# Mutations in a minibinder against an IS3/IS911 family transposase

The target was a transposase IS3/IS911 family protein from Alphaproteobacteria.

Target sequence: MAILDHGQKQRTRDVPSSGLTTPDRIQKQIIAILKEQEAGVPVSDLCRKHGVSDASIYKWKARFGGMEVSETKRLRALEDENAKLKRMLADAMLDNVALKDLLGKKW

Starting binder: SQLERDIEENKKNLAFIRKSRKEMLKAIEAIEAEGSDEENKKKVRYIKEKAKHHQKIAKRIESLIKRLEEELAN

Backbone model:
């Protein structure tokens, strides 16, 4: 509950989030803190910055530590589809050239 | 920012493939107006197959844009 009191009160994100619930905002904030830790910020600095205990950070890491992997898989699926469509678009451009040649040569 | 660039690129690609299909449909009409001999029938079948393929590509691009926009909103 400390994260709600420390992390949520200071932001404009409290203002218009009718589509988001409070647990979703808490979870996103926790994941953001864990990303700072993974980027090299010492746990002691995170405790001071966010007003949370080191025990909370370790509990959150155990509970939410895999969320970055799930997001990465989703983004990679989108990147793969995008790359495939770029290749298919290149083939479509060749179709257009072939069609123009076919029609132009008959004239 | 990368998601936004991908969305805009795919909107441009969608416009291209839709225009490509529209030009193919116009070519079909022109060939059919020339007459219905066997050579023209073969041309029409070929172009119809390409137009169907381009429409399938268009639908996949539309779906990808929607998925990218959903990801950007999250």
């Amino acid at each position: 509950m400390a994260i709600l009191d420390h992390g949520q009160k200071q932001r404009t994100r409290d203002v218009p989030s009718s589509g988001l619930t409070t647990p979703d905002r808490i979870q996103k904030q926790i994941i953001a803190i864990l990303k700072e830790q993974e980027a090299g910020v010492p746990v002691s600095d995170l405790c001071r910055k966010h007003g949370v205990s080191d025990a909370s950070i370790y509990k959150w890491k155990a509970r939410f530590g895999g969320m970055e992997v799930s997001e990465t898989k989703r983004l990679r699926a989108l990147e793969d589809e995008n790359a495939k469509l770029k290749r298919m678009l290149a083939d479509a451009m060749l179709d257009n050239v072939a069609l123009k040649d076919l029609l132009g040569k008959k004239w | 920012s990368q998601l936004e660039r991908d969305i805009e690129e795919n909107k441009k690609n969608l416009a291209f493939i839709r225009k490509s299909r529209k030009e193919m449909l116009k070519a079909i009409e022109a060939i059919e107006a020339e007459g219905s001999d066997e050579e023209n029938k073969k041309k029409v079948r070929y172009i119809k197959e390409k137009a169907k393929h381009h429409q399938k590509i268009a639908k996949r691009i539309e779906s990808l844009i929607k998925r990218l926009e959903e990801e950007l909103a999250n």

All structures and binding effects described here were computed, and none was measured.

## Glu23→Gln

With Glu23→Gln, predicted binding came out stronger than for the starting design. Glu23, on the binder's first helix, had no lasting target contact, whereas glutamine lay against target Trp107. Binder Met24 also reached that ring, and binder Glu34 paired with target Lys106. A neutral amide probably suited the aromatic surface better than a carboxylate. This mutant became the running best.

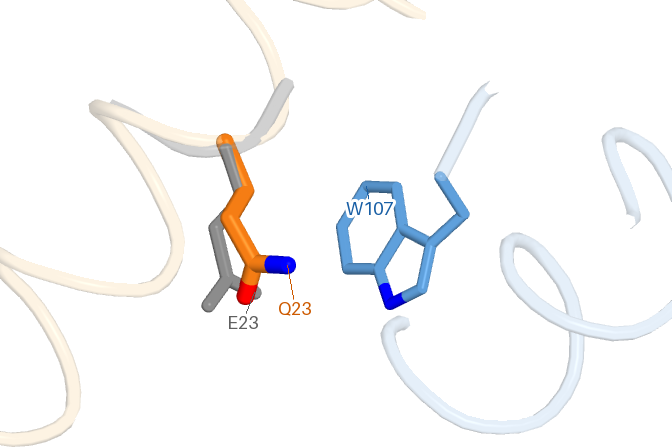
Glu23→Gln beside target Trp107, with the old side chain gray, the new one orange and target residues blue. Dashes in these pictures mark polar contacts in a single prediction; the description keeps to bonds found in a majority of the models.

## Lys43→Gln

When Lys43→Gln was introduced, the computed verdict for binding was no change. The mutation removed a second-helix positive charge near target Lys106, but glutamine only grazed that residue and target Leu103, while binder Tyr46 lost target Leu102. Relieving the repulsion was apparently not enough, and the mutant was set aside.

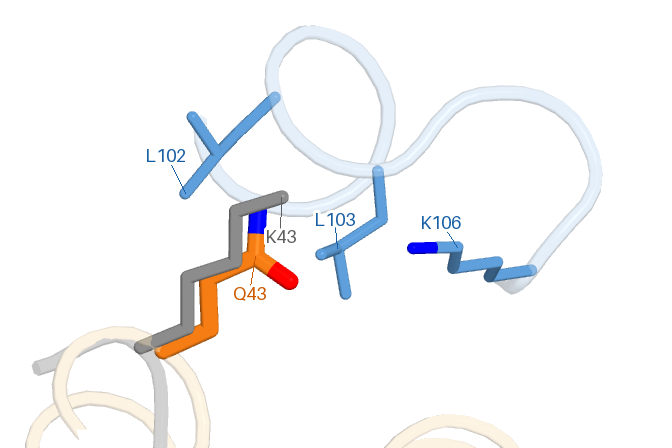
Lys43→Gln with target Leu102, Leu103 and Lys106.

## Asp6→Lys/Glu9→Gln/Phe16→Glu/Arg67→Leu

The Asp6→Lys/Glu9→Gln/Phe16→Glu/Arg67→Leu form was predicted to grip the target as tightly as the running best. Lys6 gained a salt bridge to target Glu79, while Gln9 gave up one to target Lys86. Glu16 kept target Met93 but lost Leu89, and Leu67 still met target Leu78. Gains and losses may have cancelled, and none of the mutations was kept.

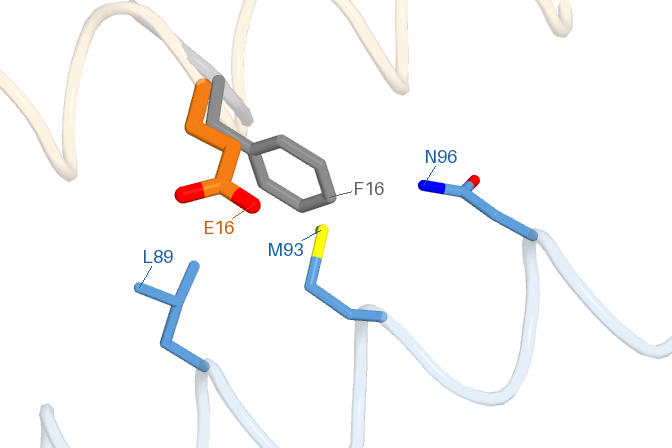
Phe16→Glu with target Leu89, Met93 and Asn96.

## Glu71→Arg

With Glu71→Arg, modelled binding was about equal to that of the running best, which stayed in place. Near the end of the second helix, the binder exchanged a salt bridge with target Arg74 for one with the target's own Glu71, keeping contact with target Leu75 but loosening its hold on Leu78. Either charge could apparently find a partner here.

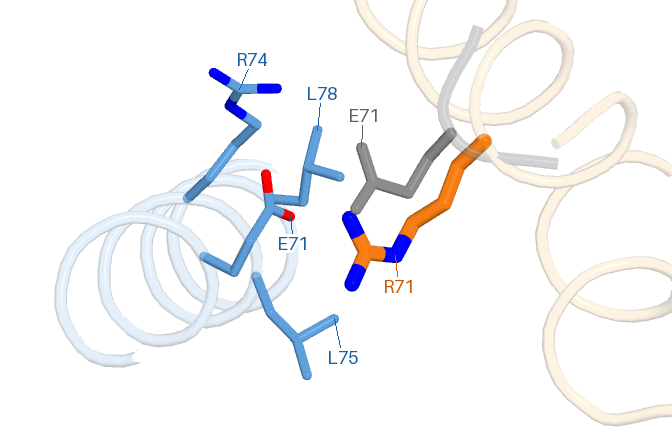
Binder Glu71→Arg with target Glu71, Arg74, Leu75 and Leu78.

## Asn13→Val/Ser20→Arg/Lys50→His/Arg60→Val

When Asn13→Val/Ser20→Arg/Lys50→His/Arg60→Val was introduced, the predicted verdict was severe impairment, and the mutant was discarded. Previously, Asn13 had touched target Leu89, Ser20 had hydrogen-bonded to target Asn96, and Lys50 and Arg60 had formed salt bridges with target Asp95 and Glu81. Disrupting these polar links may have been costly, but the mutant could not be placed reliably on the target.

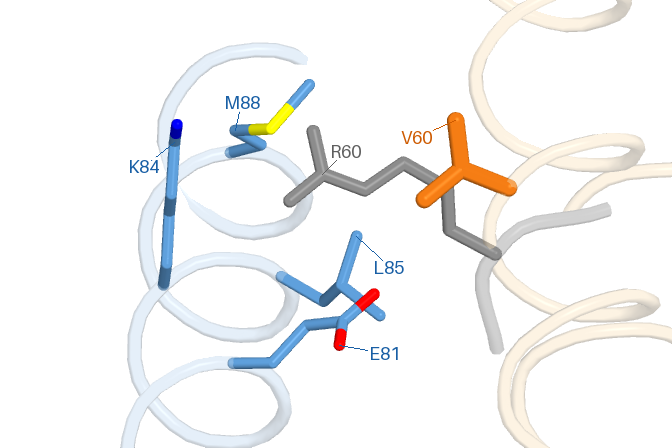
Arg60→Val with target Glu81, Lys84, Leu85 and Met88.

## Leu64→Phe

The Leu64→Phe form was expected to hold the target just as tightly as the running best. On the second helix, the ring preserved leucine's contacts with target Glu81, Asn82 and Leu85 and added Leu78, while binder Glu71 lost target Leu75. The site seemed to accept extra bulk without rewarding it, and leucine stayed.

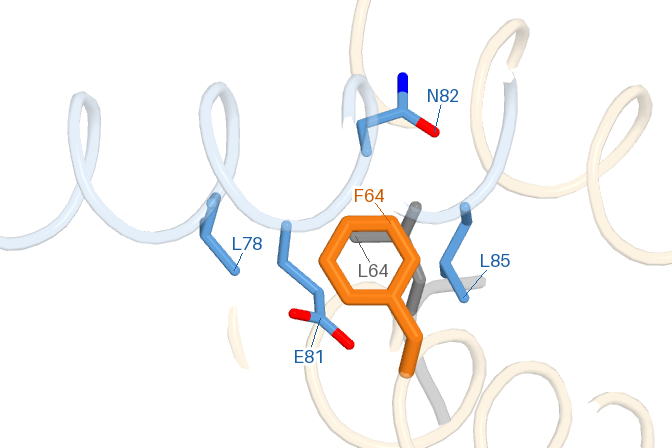
Leu64→Phe with target Leu78, Glu81, Asn82 and Leu85.

## Asn13→Ile/Ala27→Trp/Ile57→Val/Arg67→Phe

With Asn13→Ile/Ala27→Trp/Ile57→Val/Arg67→Phe, computed binding came out far weaker than for the running best. Asn13, Ile57 and Arg67 had rested on target Leu89, Met88 and Leu78, respectively, while Ala27 had skimmed target Leu103 and Lys106. No dependable bound arrangement emerged, so contacts could not explain the loss. The set was dropped.

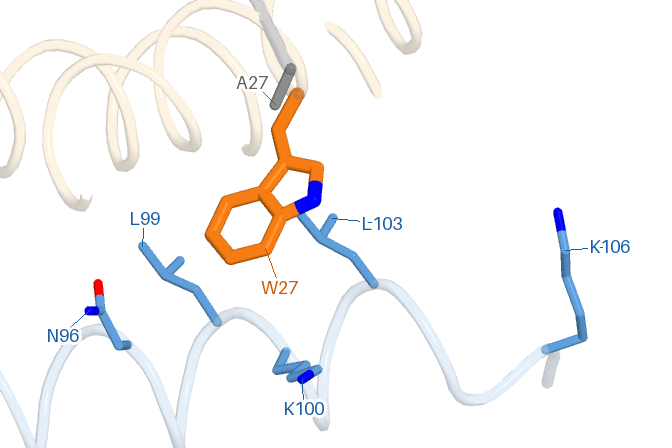
Ala27→Trp with target Asn96, Leu99, Lys100, Leu103 and Lys106.

## Met24→Lys/Ile47→Pro/Arg67→Leu/Glu71→Asp

Introducing Met24→Lys/Ile47→Pro/Arg67→Leu/Glu71→Asp impaired predicted binding, and the running best stood. Lys24 gained a hydrogen bond to target Asn96 but lost Trp107, and Pro47 met target Leu99 instead of Leu103. Leu67 retained target Leu78, whereas Asp71 kept only target Arg74. Lost nonpolar contact and a proline within the second helix were both plausible causes, though neither was isolated.

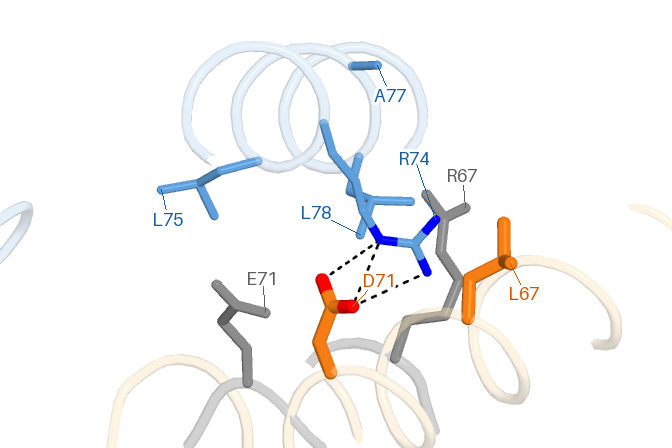
Glu71→Asp and Arg67→Leu with target Arg74, Leu75, Ala77 and Leu78.

## Asp6→Ile/His54→Arg/Leu64→Ser/Leu68→Phe

The Asp6→Ile/His54→Arg/Leu64→Ser/Leu68→Phe form was modelled as gripping just as tightly as the running best, and was not adopted. Arg54 replaced histidine's hydrogen bond to target Asp95 with a salt bridge, and bonded to target Asn96 and the Ala92 backbone. Ile6 settled against target Asn82. Ser64 relinquished target Asn82 and Leu85, but Phe68 picked up both, suggesting compensation between neighbouring helical turns.

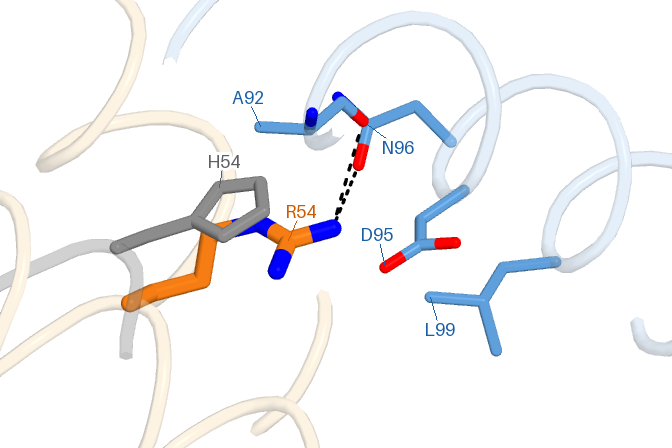
His54→Arg with target Ala92, Asp95, Asn96 and Leu99.

## Phe16→Lys

With Phe16→Lys, predicted binding roughly matched the running best. The first-helix ring had covered target Leu89 and Met93, whereas lysine merely brushed Met93. New contacts elsewhere, including binder Ala27 against target Trp107, may have offset the loss. Phenylalanine was retained.

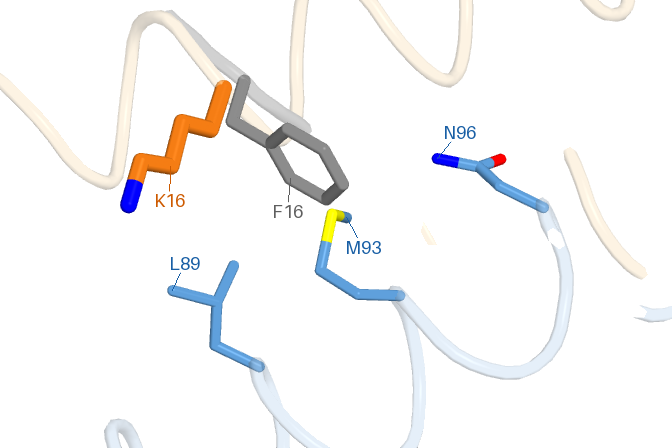
Phe16→Lys with target Leu89, Met93 and Asn96.

## Arg67→Ser

When Arg67→Ser was introduced, the modelled verdict was no change, and arginine stayed. Serine still touched target Leu78, so a long side chain seemed unnecessary at this second-helix position. Nearby, binder Glu70 gained a salt bridge to target Arg74, while binder Glu71 slipped off target Leu78.

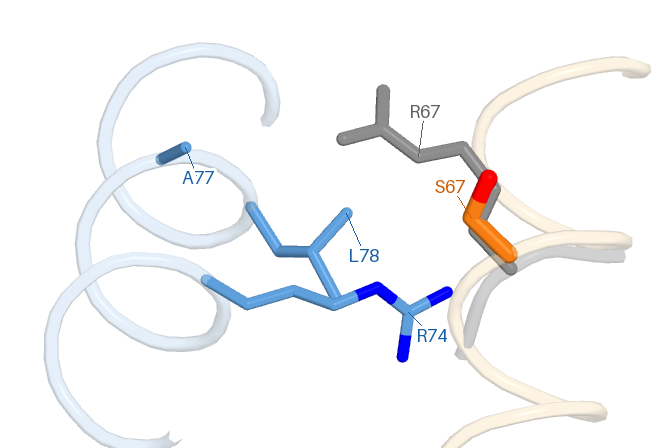
Arg67→Ser with target Arg74, Ala77 and Leu78.

## Tyr46→Phe

The Tyr46→Phe form was predicted to hold the target as firmly as the running best. Without its hydroxyl, this second-helix ring kept target Leu99 but lost Leu102, suggesting that the latter contact mattered little. The mutation was not carried forward.

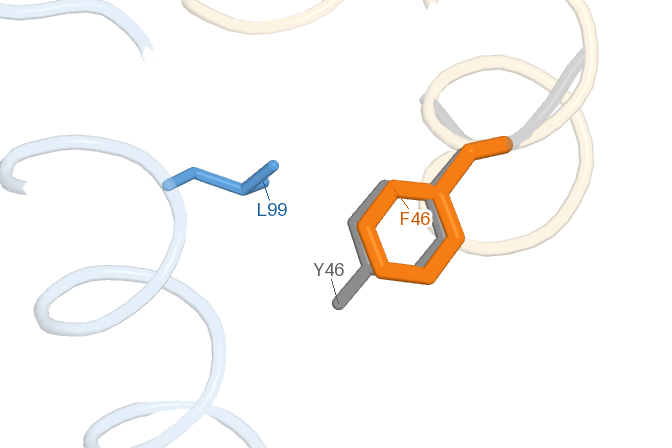
Tyr46→Phe beside target Leu99, with the old binder laid onto the new pose.

## Asn13→Tyr/Phe16→Lys/Ile47→Ala/Glu71→Asp

With Asn13→Tyr/Phe16→Lys/Ile47→Ala/Glu71→Asp, predicted binding fell far below that of the running best. Tyr13 reached target Lys86 as well as Leu89, and Ala47 still met target Leu103. However, Lys16 had no stable partner, Asp71 lost target Leu75 and Leu78, and binder Met24 left target Trp107. Since Phe16→Lys alone had been tolerated, the other mutations or their combination were probably responsible. All were discarded.

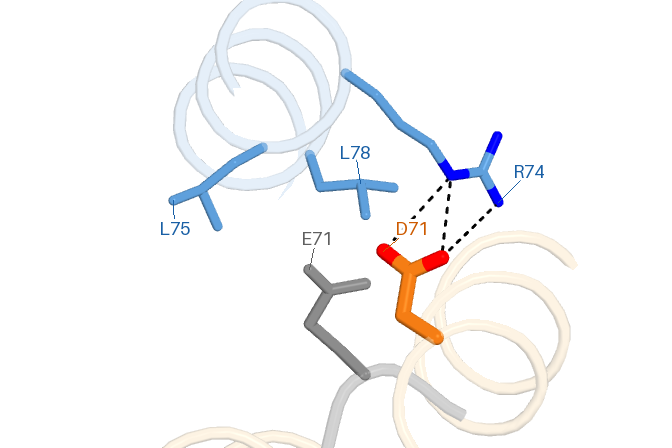
Glu71→Asp with target Arg74, Leu75 and Leu78.

## Asn10→Leu/Ala27→Leu/Ile57→Leu/Glu71→Trp

For Asn10→Leu/Ala27→Leu/Ile57→Leu/Glu71→Trp, the computed verdict was impairment, and the set was rejected. Leu27 engaged target Leu103, Lys106 and Trp107, and Leu57 kept target Met88. Yet Leu10 lost the hydrogen bond to target Asn82, Trp71 the salt bridge to target Arg74, and binder His54 its bond to target Asp95. The added packing may not have repaid these polar losses.

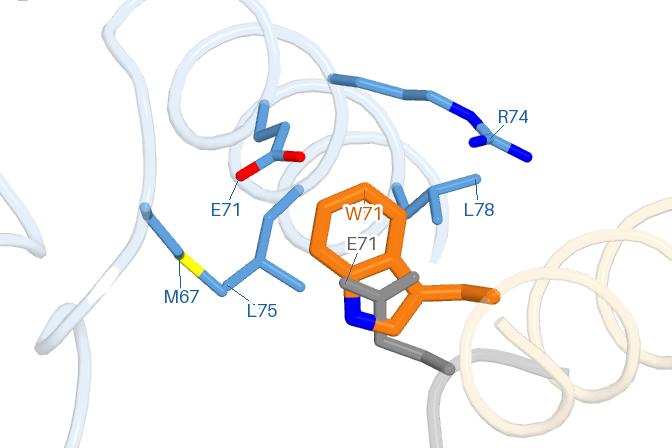
Binder Glu71→Trp with target Met67, Glu71, Arg74, Leu75 and Leu78.

## Ile61→Leu

The Ile61→Leu form was expected to grip as tightly as the running best. Both isomers rested on target Leu85 from the second helix, so the position of the branch appeared unimportant. Isoleucine remained.

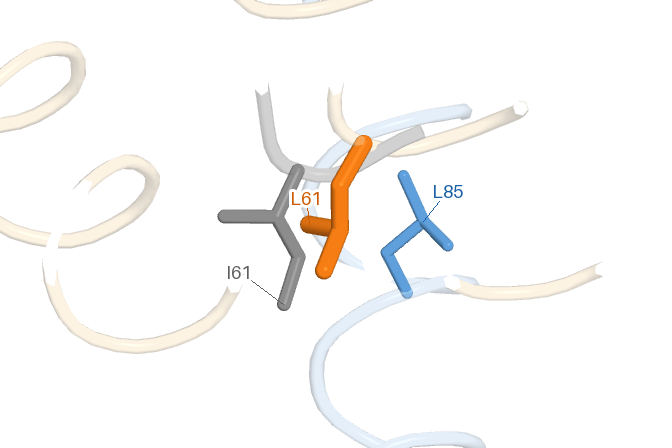
Ile61→Leu beside target Leu85.

## Asn13→Ser

With Asn13→Ser, computed binding came out level with the running best, which was kept. Serine preserved the first-helix contact with target Leu89. Valine, isoleucine and tyrosine here had each accompanied large losses, hinting at a preference for small polar residues, although none had been tried alone.

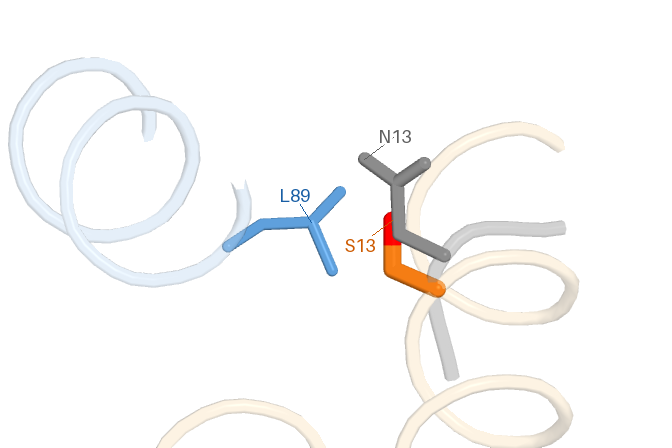
Asn13→Ser beside target Leu89.

## Phe16→Trp/Lys43→Gln/Ile47→Thr/Glu71→Phe

When Phe16→Trp/Lys43→Gln/Ile47→Thr/Glu71→Phe was introduced, the predicted verdict was improvement, and this mutant became the running best. Trp16 spread beyond target Leu89 and Met93 to Ala92 and Asn96. Gln43 replaced the like-charge encounter with target Lys106 by a hydrogen bond and leaned on target Leu103, while Thr47 shifted from that leucine to target Leu99. Phe71 surrendered a salt bridge but still covered target Arg74, Leu75 and Leu78.

Elsewhere, binder Gln23 gained a hydrogen bond to target Asn96, and binder His54 lost its bond to target Asp95. Broader coverage of the target helix plausibly helped, but no single mutation could be credited, and Lys43→Gln alone had made no difference.

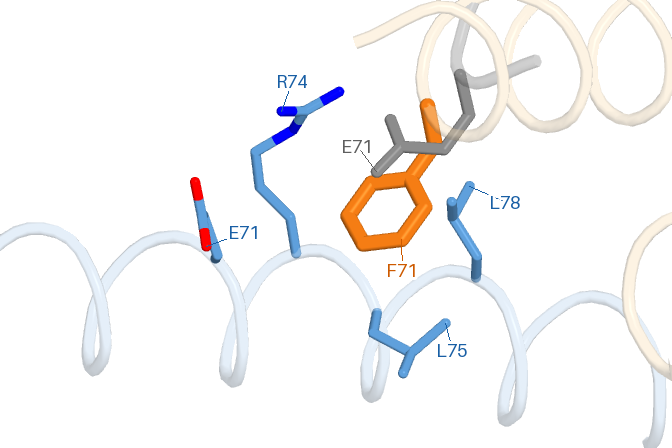
Binder Glu71→Phe with target Glu71, Arg74, Leu75 and Leu78.

## His53→Lys

The His53→Lys form was predicted to grip about as tightly as the new running best. Histidine, on the second helix, had scarcely reached target Met88 and Asp95, whereas lysine formed salt bridges with target Asp91 and Asp95. The cost of desolvating these charges, or the loss of binder Gln23's bond to target Asn96, may have absorbed any gain. Histidine was kept.

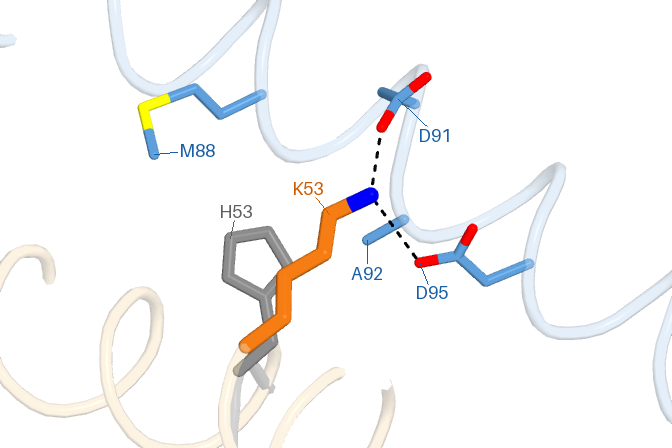
His53→Lys with target Met88, Asp91, Ala92 and Asp95.

## The final design and what the target favored

The best design overall carried Phe16→Trp/Glu23→Gln/Lys43→Gln/Ile47→Thr/Glu71→Phe. It was predicted to bind better than the starting design, with a confidently modelled interface.

Final binder: SQLERDIEENKKNLAWIRKSRKQMLKAIEAIEAEGSDEENKKQVRYTKEKAKHHQKIAKRIESLIKRLEEFLAN

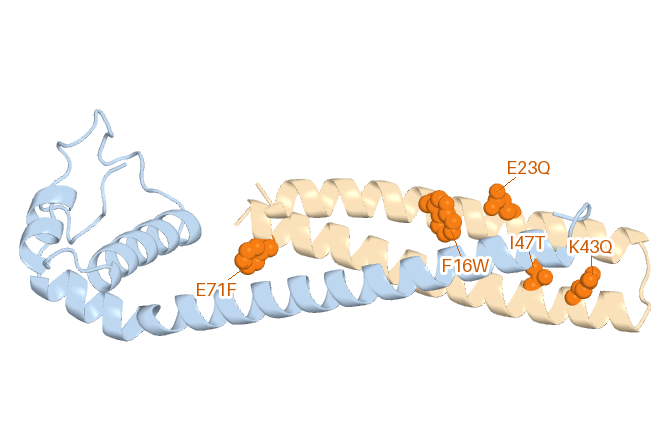
The final complex, with the target pale blue, the binder pale orange and side chains differing from the start as orange spheres.

The predictions favored a binder that covered the nonpolar stripe of the target helix. Binder Leu68 and Phe71 met target Leu78, Ile61 and Leu64 met target Leu85, and Ile57 met target Met88. Further along, Trp16 and Ile17 covered target Leu89, while Met24, Tyr46 and Thr47 surrounded target Leu99. The only isolated gain came from neutral glutamine at binder position 23, beside target Trp107. Tryptophan at 16, glutamine at 43, threonine at 47 and phenylalanine at 71 were favored as a group.

The favored designs also kept polar partners along the stripe: binder Asn10 and Ser20 for target Asn82 and Asn96, and positively charged Lys50 and Arg60 for target Asp95 and Glu81. Extra salt bridges or bulk did not reliably help. The predictions argued against branched nonpolar or aromatic residues at binder position 13, large ones at 27, proline or alanine at 47 and aspartate at 71, although each was seen only alongside other mutations.